# Antibody Fv replacements against an acyl carrier protein

The site on this target, an acyl carrier protein from Gammaproteobacteria, spans helices and loops where charged and hydrophobic side chains lie close together. An antibody Fv binding there has to cover nonpolar surface while compensating the charges it takes out of water. All structures and changes in binding were predicted by computation, and none was confirmed by measurement.

Target sequence: MSNVVRDFIVSLLEKKQAIPAVLDINDYRFMESGHIDSLAVMKFILQIEDKFDIEISDEDMLSQQFQTVGGLSAIVNEKIGLK

Starting Fv: VH: EVQLVESGGGLIQPGGSLRLSCAASGLTISTHKMSWVRQAPGKGLEWVSVIKSRGGTYYADSVKGRFTISRDNSKNTLYLQMNSLRAEDTAVYYCARTHIYIDSWGQGTLVTVSS VL: DIQMTQSPSSLSASVGDRVTITCQASQDVLKFLNWYQQKPGKAPKLLIYDATSLQTGVPSRFSGSGSGTDFTFTISSLQPEDIATYYCQQSWGTPWTFGQGTRLEIK

Residues are numbered sequentially along each chain, and binder residues are labelled heavy or light. Each step was compared with the parent, the best design up to that point. The starting Fv could not be placed reliably on the target, so its contacts were unknown.

## 1. Heavy K52G

This replacement removed a lysine side chain from CDR-H2. Introducing it was predicted to lower binding, and the parent stayed. The pose remained uncertain, though losing a positive charge could plausibly hurt against an acidic protein.

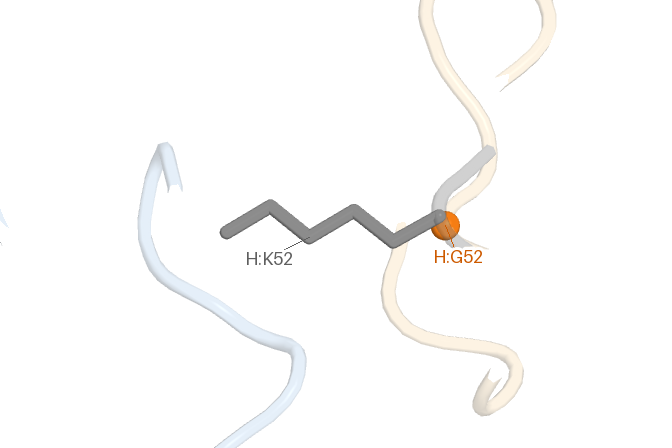
Heavy K52G, with the old binder laid onto the new pose: old side chain gray, new orange, and no target residue (blue in the close-ups) near enough to draw. Throughout, dashed lines are the polar contacts of just the one model drawn; the text goes by what most predictions agree on, which may be fewer bonds.

## 2. Heavy S53G

The neighbouring serine gave way to glycine. Carrying this replacement, the binder formed a weaker modelled interaction than the parent. No dependable pose emerged, so the missing hydroxyl and a looser loop were only possible causes.

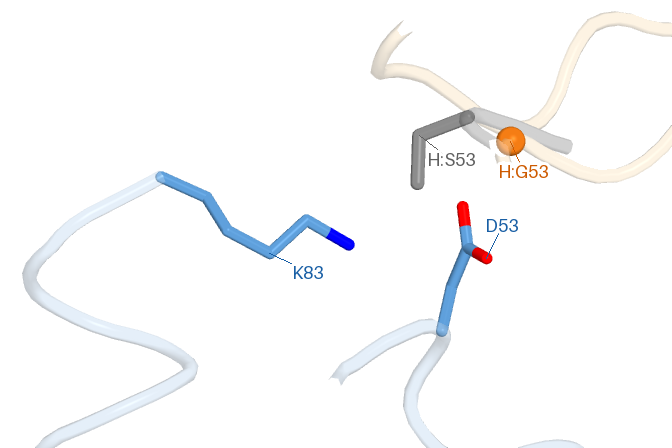
Heavy S53G with target D53 and K83.

## 3. Heavy K33H

A CDR-H1 lysine became histidine, which is shorter and mostly neutral. According to the prediction, this made the binder worse at holding the target. Its placement was still unresolved.

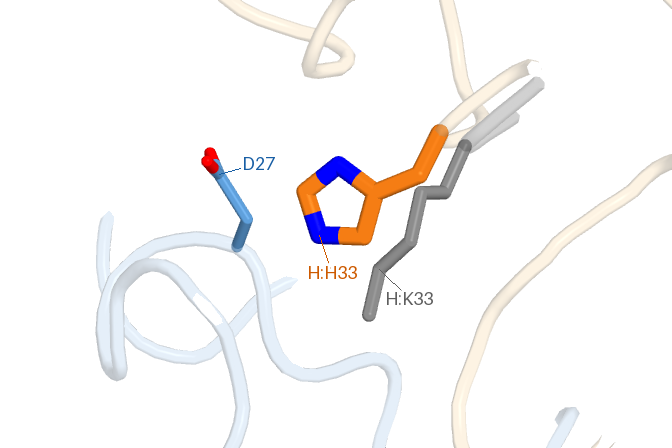
Heavy K33H with target D27, the old binder laid onto the new pose.

## 4. Light F32Y

This step added a hydroxyl to an aromatic ring in CDR-L1. The computed effect was unfavorable for binding. Burying a hydroxyl without a partner is costly, but no trustworthy pose showed whether that had happened.

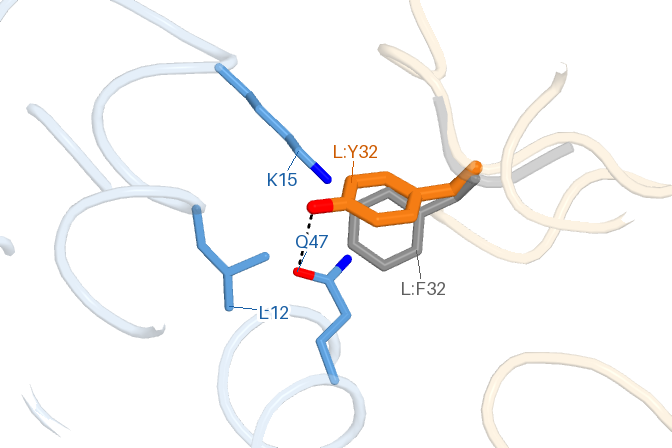
Light F32Y with target L12, K15 and Q47, the old binder laid onto the new pose.

## 5. Heavy S53K and light K31Y

CDR-H2 gained a lysine while CDR-L1 traded one for tyrosine. The predicted verdict on the pair was detrimental. The pose stayed uncertain, and neither replacement could be blamed individually.

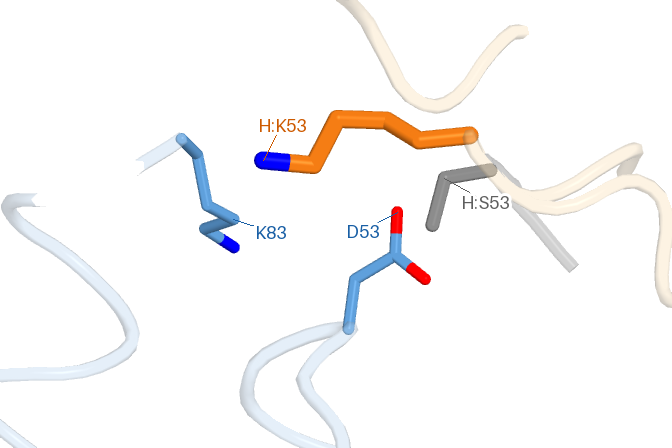
Heavy S53K with target D53 and K83.

## 6. Heavy K52H

Histidine took the place of the CDR-H2 lysine. The result was a worse binder in the prediction, again without a settled pose. Like glycine, histidine lacks lysine's reach and dependable charge, a possible shared cause.

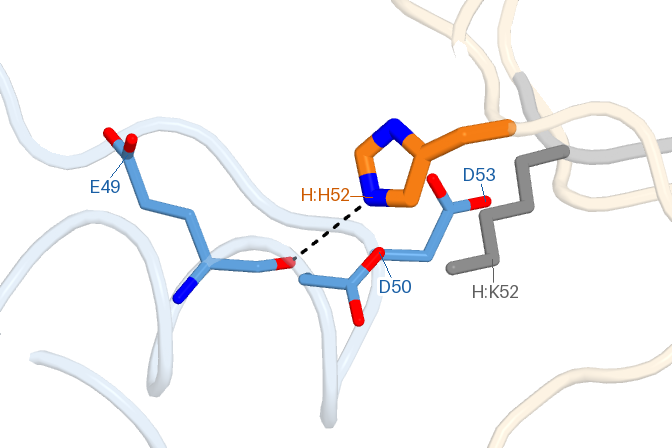
Heavy K52H with target E49, D50 and D53.

## 7. Light D50G

This replacement stripped a carboxylate from CDR-L2. Introducing it was expected to lower binding. There were no reliable contacts to explain why removing a negative charge hurt against an acidic target.

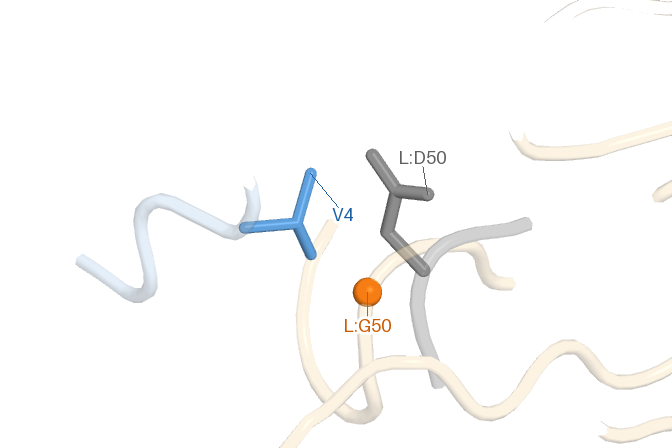
Light D50G with target V4.

## 8. Heavy K33L

Leucine put a branched hydrocarbon in place of the CDR-H1 lysine. With it, the computed interaction was weaker than the parent's, and the starting Fv remained the parent. The pose was unresolved, but both replacements here suggested that lysine's length or charge mattered.

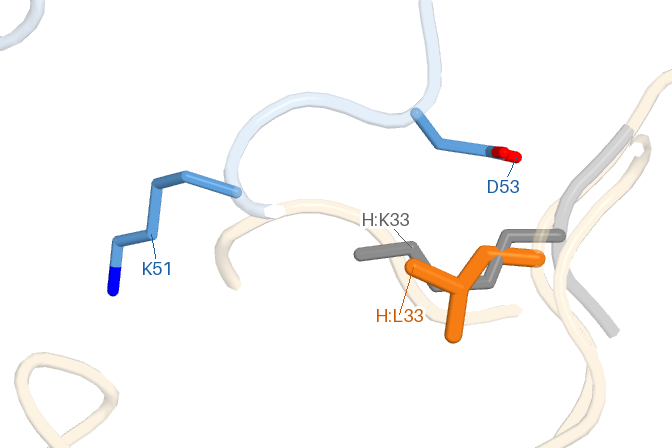
Heavy K33L with target K51 and D53.

## 9. Heavy G56K and heavy H99Q

A CDR-H2 glycine became lysine and a CDR-H3 histidine became glutamine, neither having known contacts. According to the prediction, the pair made the binder better at holding the target, and this design became the parent.

The Fv now had a credible pose. Heavy K56 formed a salt bridge with target D50, while heavy Q99 grazed target K83. The charge pairing was a plausible contributor, but neither replacement was tried alone.

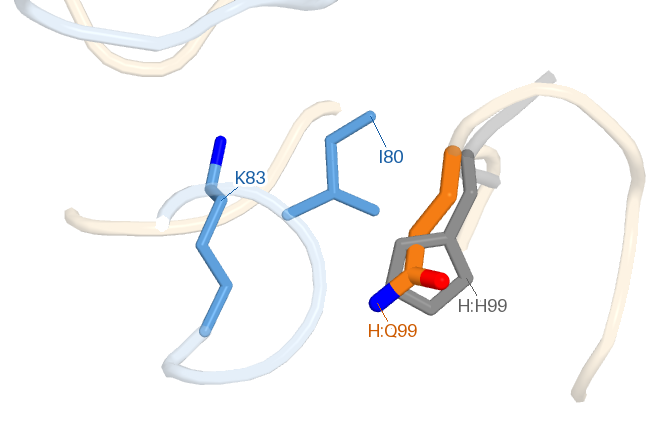
Heavy H99Q with target I80 and K83.

## 10. Heavy R54I and heavy Y58M

Both replacements lay in CDR-H2. In the parent, heavy R54 formed a salt bridge with target E49, and heavy Y58 brushed target D50. The computed effect was strongly unfavorable, and the pair was dropped.

The pose became uncertain again. Isoleucine cannot pair with a carboxylate, which may have mattered, although the methionine could also have contributed.

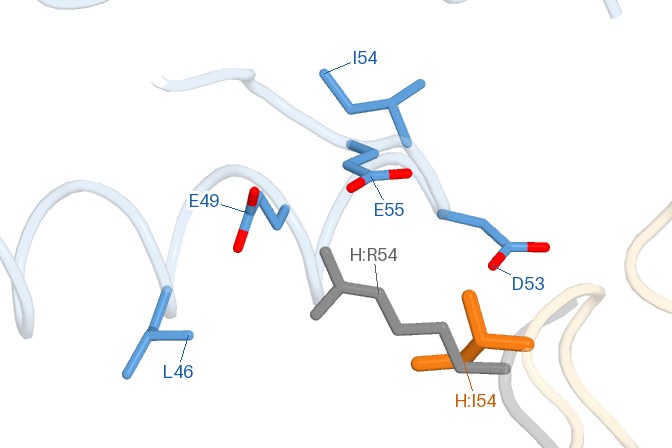
Heavy R54I with target L46, E49, D53, I54 and E55.

## 11. Heavy K52T and light K31V

Heavy K52 had made a salt bridge with target D50, hydrogen-bonded to its backbone and rested against target D53. Light K31 had only skimmed target V4 and D7. The predicted verdict on replacing both was severely detrimental, and the parent stayed.

No reliable pose survived. Heavy K52 had more contacts to lose, making it the likelier cause, but this step did not separate the two.

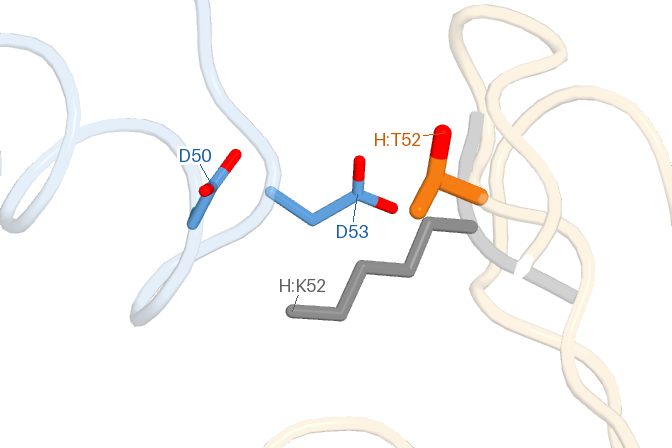
Heavy K52T with target D50 and D53.

## 12. Light W92Y

This CDR-L3 tryptophan lay against target F8, and its backbone hydrogen-bonded to target K51. Tyrosine gave a better predicted binder and was carried forward.

Both contacts persisted, and heavy R54 gained a hydrogen bond to the backbone of target I54. The smaller ring may have let the Fv settle differently while still covering target F8.

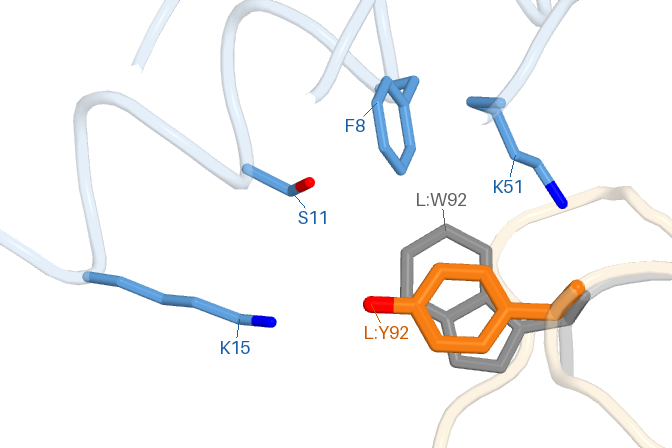
Light W92Y with target F8, S11, K15 and K51.

## 13. Light T94E

Glutamate replaced a CDR-L3 threonine that had no consistent contact with the target. Introducing it was predicted to raise binding greatly, and the variant became the parent.

Light E94 sat near target D50, a pairing of like charges that would normally repel. Elsewhere, light Y92 gained a hydrogen bond to target K15. The benefit may have been indirect, but the contacts did not account for its size.

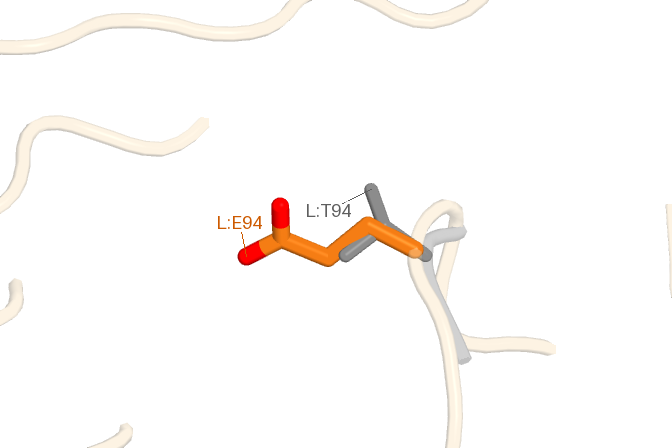
Light T94E, with no target residue near enough to draw.

## 14. Heavy K52Y

In the parent, this lysine held target D50 through a salt bridge and a hydrogen bond to its backbone. Carrying tyrosine instead, the binder formed a much weaker modelled interaction, and the replacement was discarded.

The ring leaned on target D53, but both bonds to target D50 were gone, and heavy I100 lost contact with target I80. Aromatic packing apparently could not substitute for the charged amine.

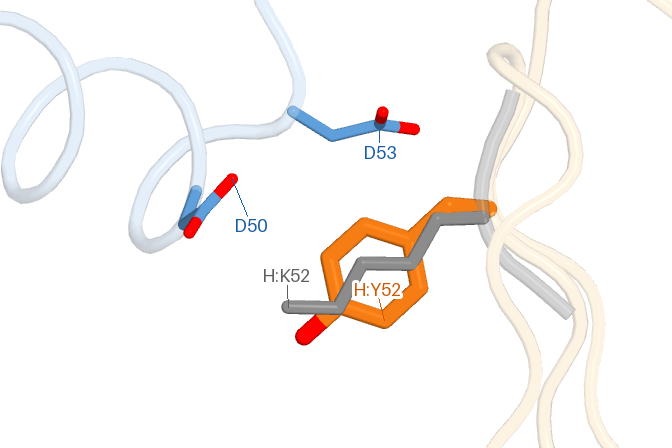
Heavy K52Y with target D50 and D53.

## 15. Heavy S53I

This serine hydrogen-bonded to target D53 through both backbone and side chain. According to the prediction, isoleucine made the binder far worse at holding the target, so serine stayed.

Heavy I53 kept the backbone bond and pressed against target D53 and K83, while heavy K52 also came against target D53. The hydroxyl's bond disappeared, as did the backbone hydrogen bond from heavy T31 to target K83. Extra packing probably could not repay those polar losses, and glycine and lysine had also lacked the hydroxyl.

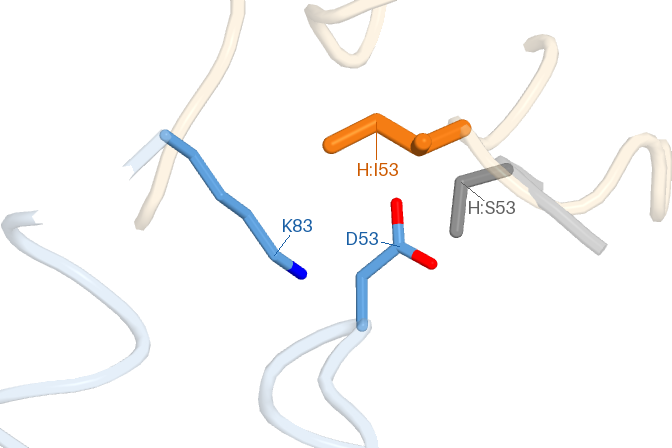
Heavy S53I with target D53 and K83.

## 16. Heavy K52N

Asparagine put a short, neutral amide in place of the lysine bonded to target D50. The computed effect was strongly unfavorable, and the parent was kept.

Heavy N52 made only glancing contact with target D50 and D53. Heavy K33 also came off target D53, and heavy I100 off target I80. Polarity alone seemed insufficient, since every replacement tried here gave up a long, positively charged side chain.

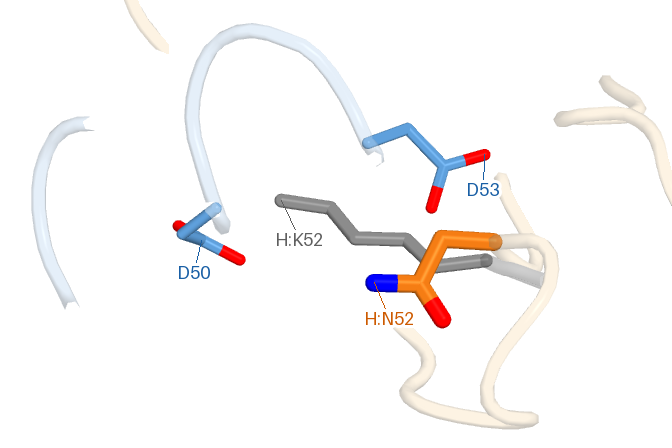
Heavy K52N with target D50 and D53.

## The resulting design

The best design came from step 13 and carried heavy G56K, heavy H99Q, light W92Y and light T94E. It had a well-defined modelled interface and was predicted to bind far better than the starting Fv.

Final Fv: VH: EVQLVESGGGLIQPGGSLRLSCAASGLTISTHKMSWVRQAPGKGLEWVSVIKSRGKTYYADSVKGRFTISRDNSKNTLYLQMNSLRAEDTAVYYCARTQIYIDSWGQGTLVTVSS VL: DIQMTQSPSSLSASVGDRVTITCQASQDVLKFLNWYQQKPGKAPKLLIYDATSLQTGVPSRFSGSGSGTDFTFTISSLQPEDIATYYCQQSYGEPWTFGQGTRLEIK

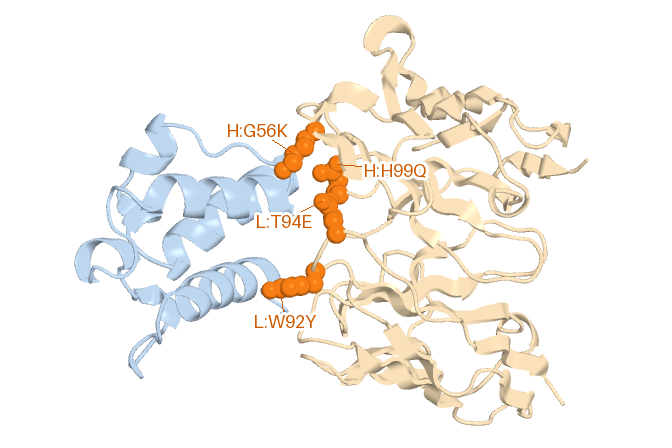
The final complex, with the target pale blue, the binder pale orange and side chains that differ from the start as orange spheres.

## What the predictions favor

The predictions favored long, positive side chains facing the target's acidic helix end: heavy K52 and K56 at target D50, and heavy R54 at target E49. The evidence was strongest for heavy K52. Beside them, target D53 suited a small hydrogen-bond donor, heavy S53, with heavy K33 lying against it.

The nonpolar surface called for aromatic and aliphatic cover. Light F32 lay on target V4, F8, K51 and F52, and heavy I100 on target F52 and I80, although the isoleucine was never varied. Light Y92 combined ring contact on target F8 with a hydrogen bond to target K15. Light E94 was strongly favored despite its nearness to target D50, for reasons that remained unclear.

The changes to avoid were neutral residues at heavy K52, loss of the heavy S53 hydroxyl and, on weaker evidence, replacing heavy K33, light F32 or light D50. Where a hydrogen bond or salt bridge was traded for packing, predicted binding fell sharply.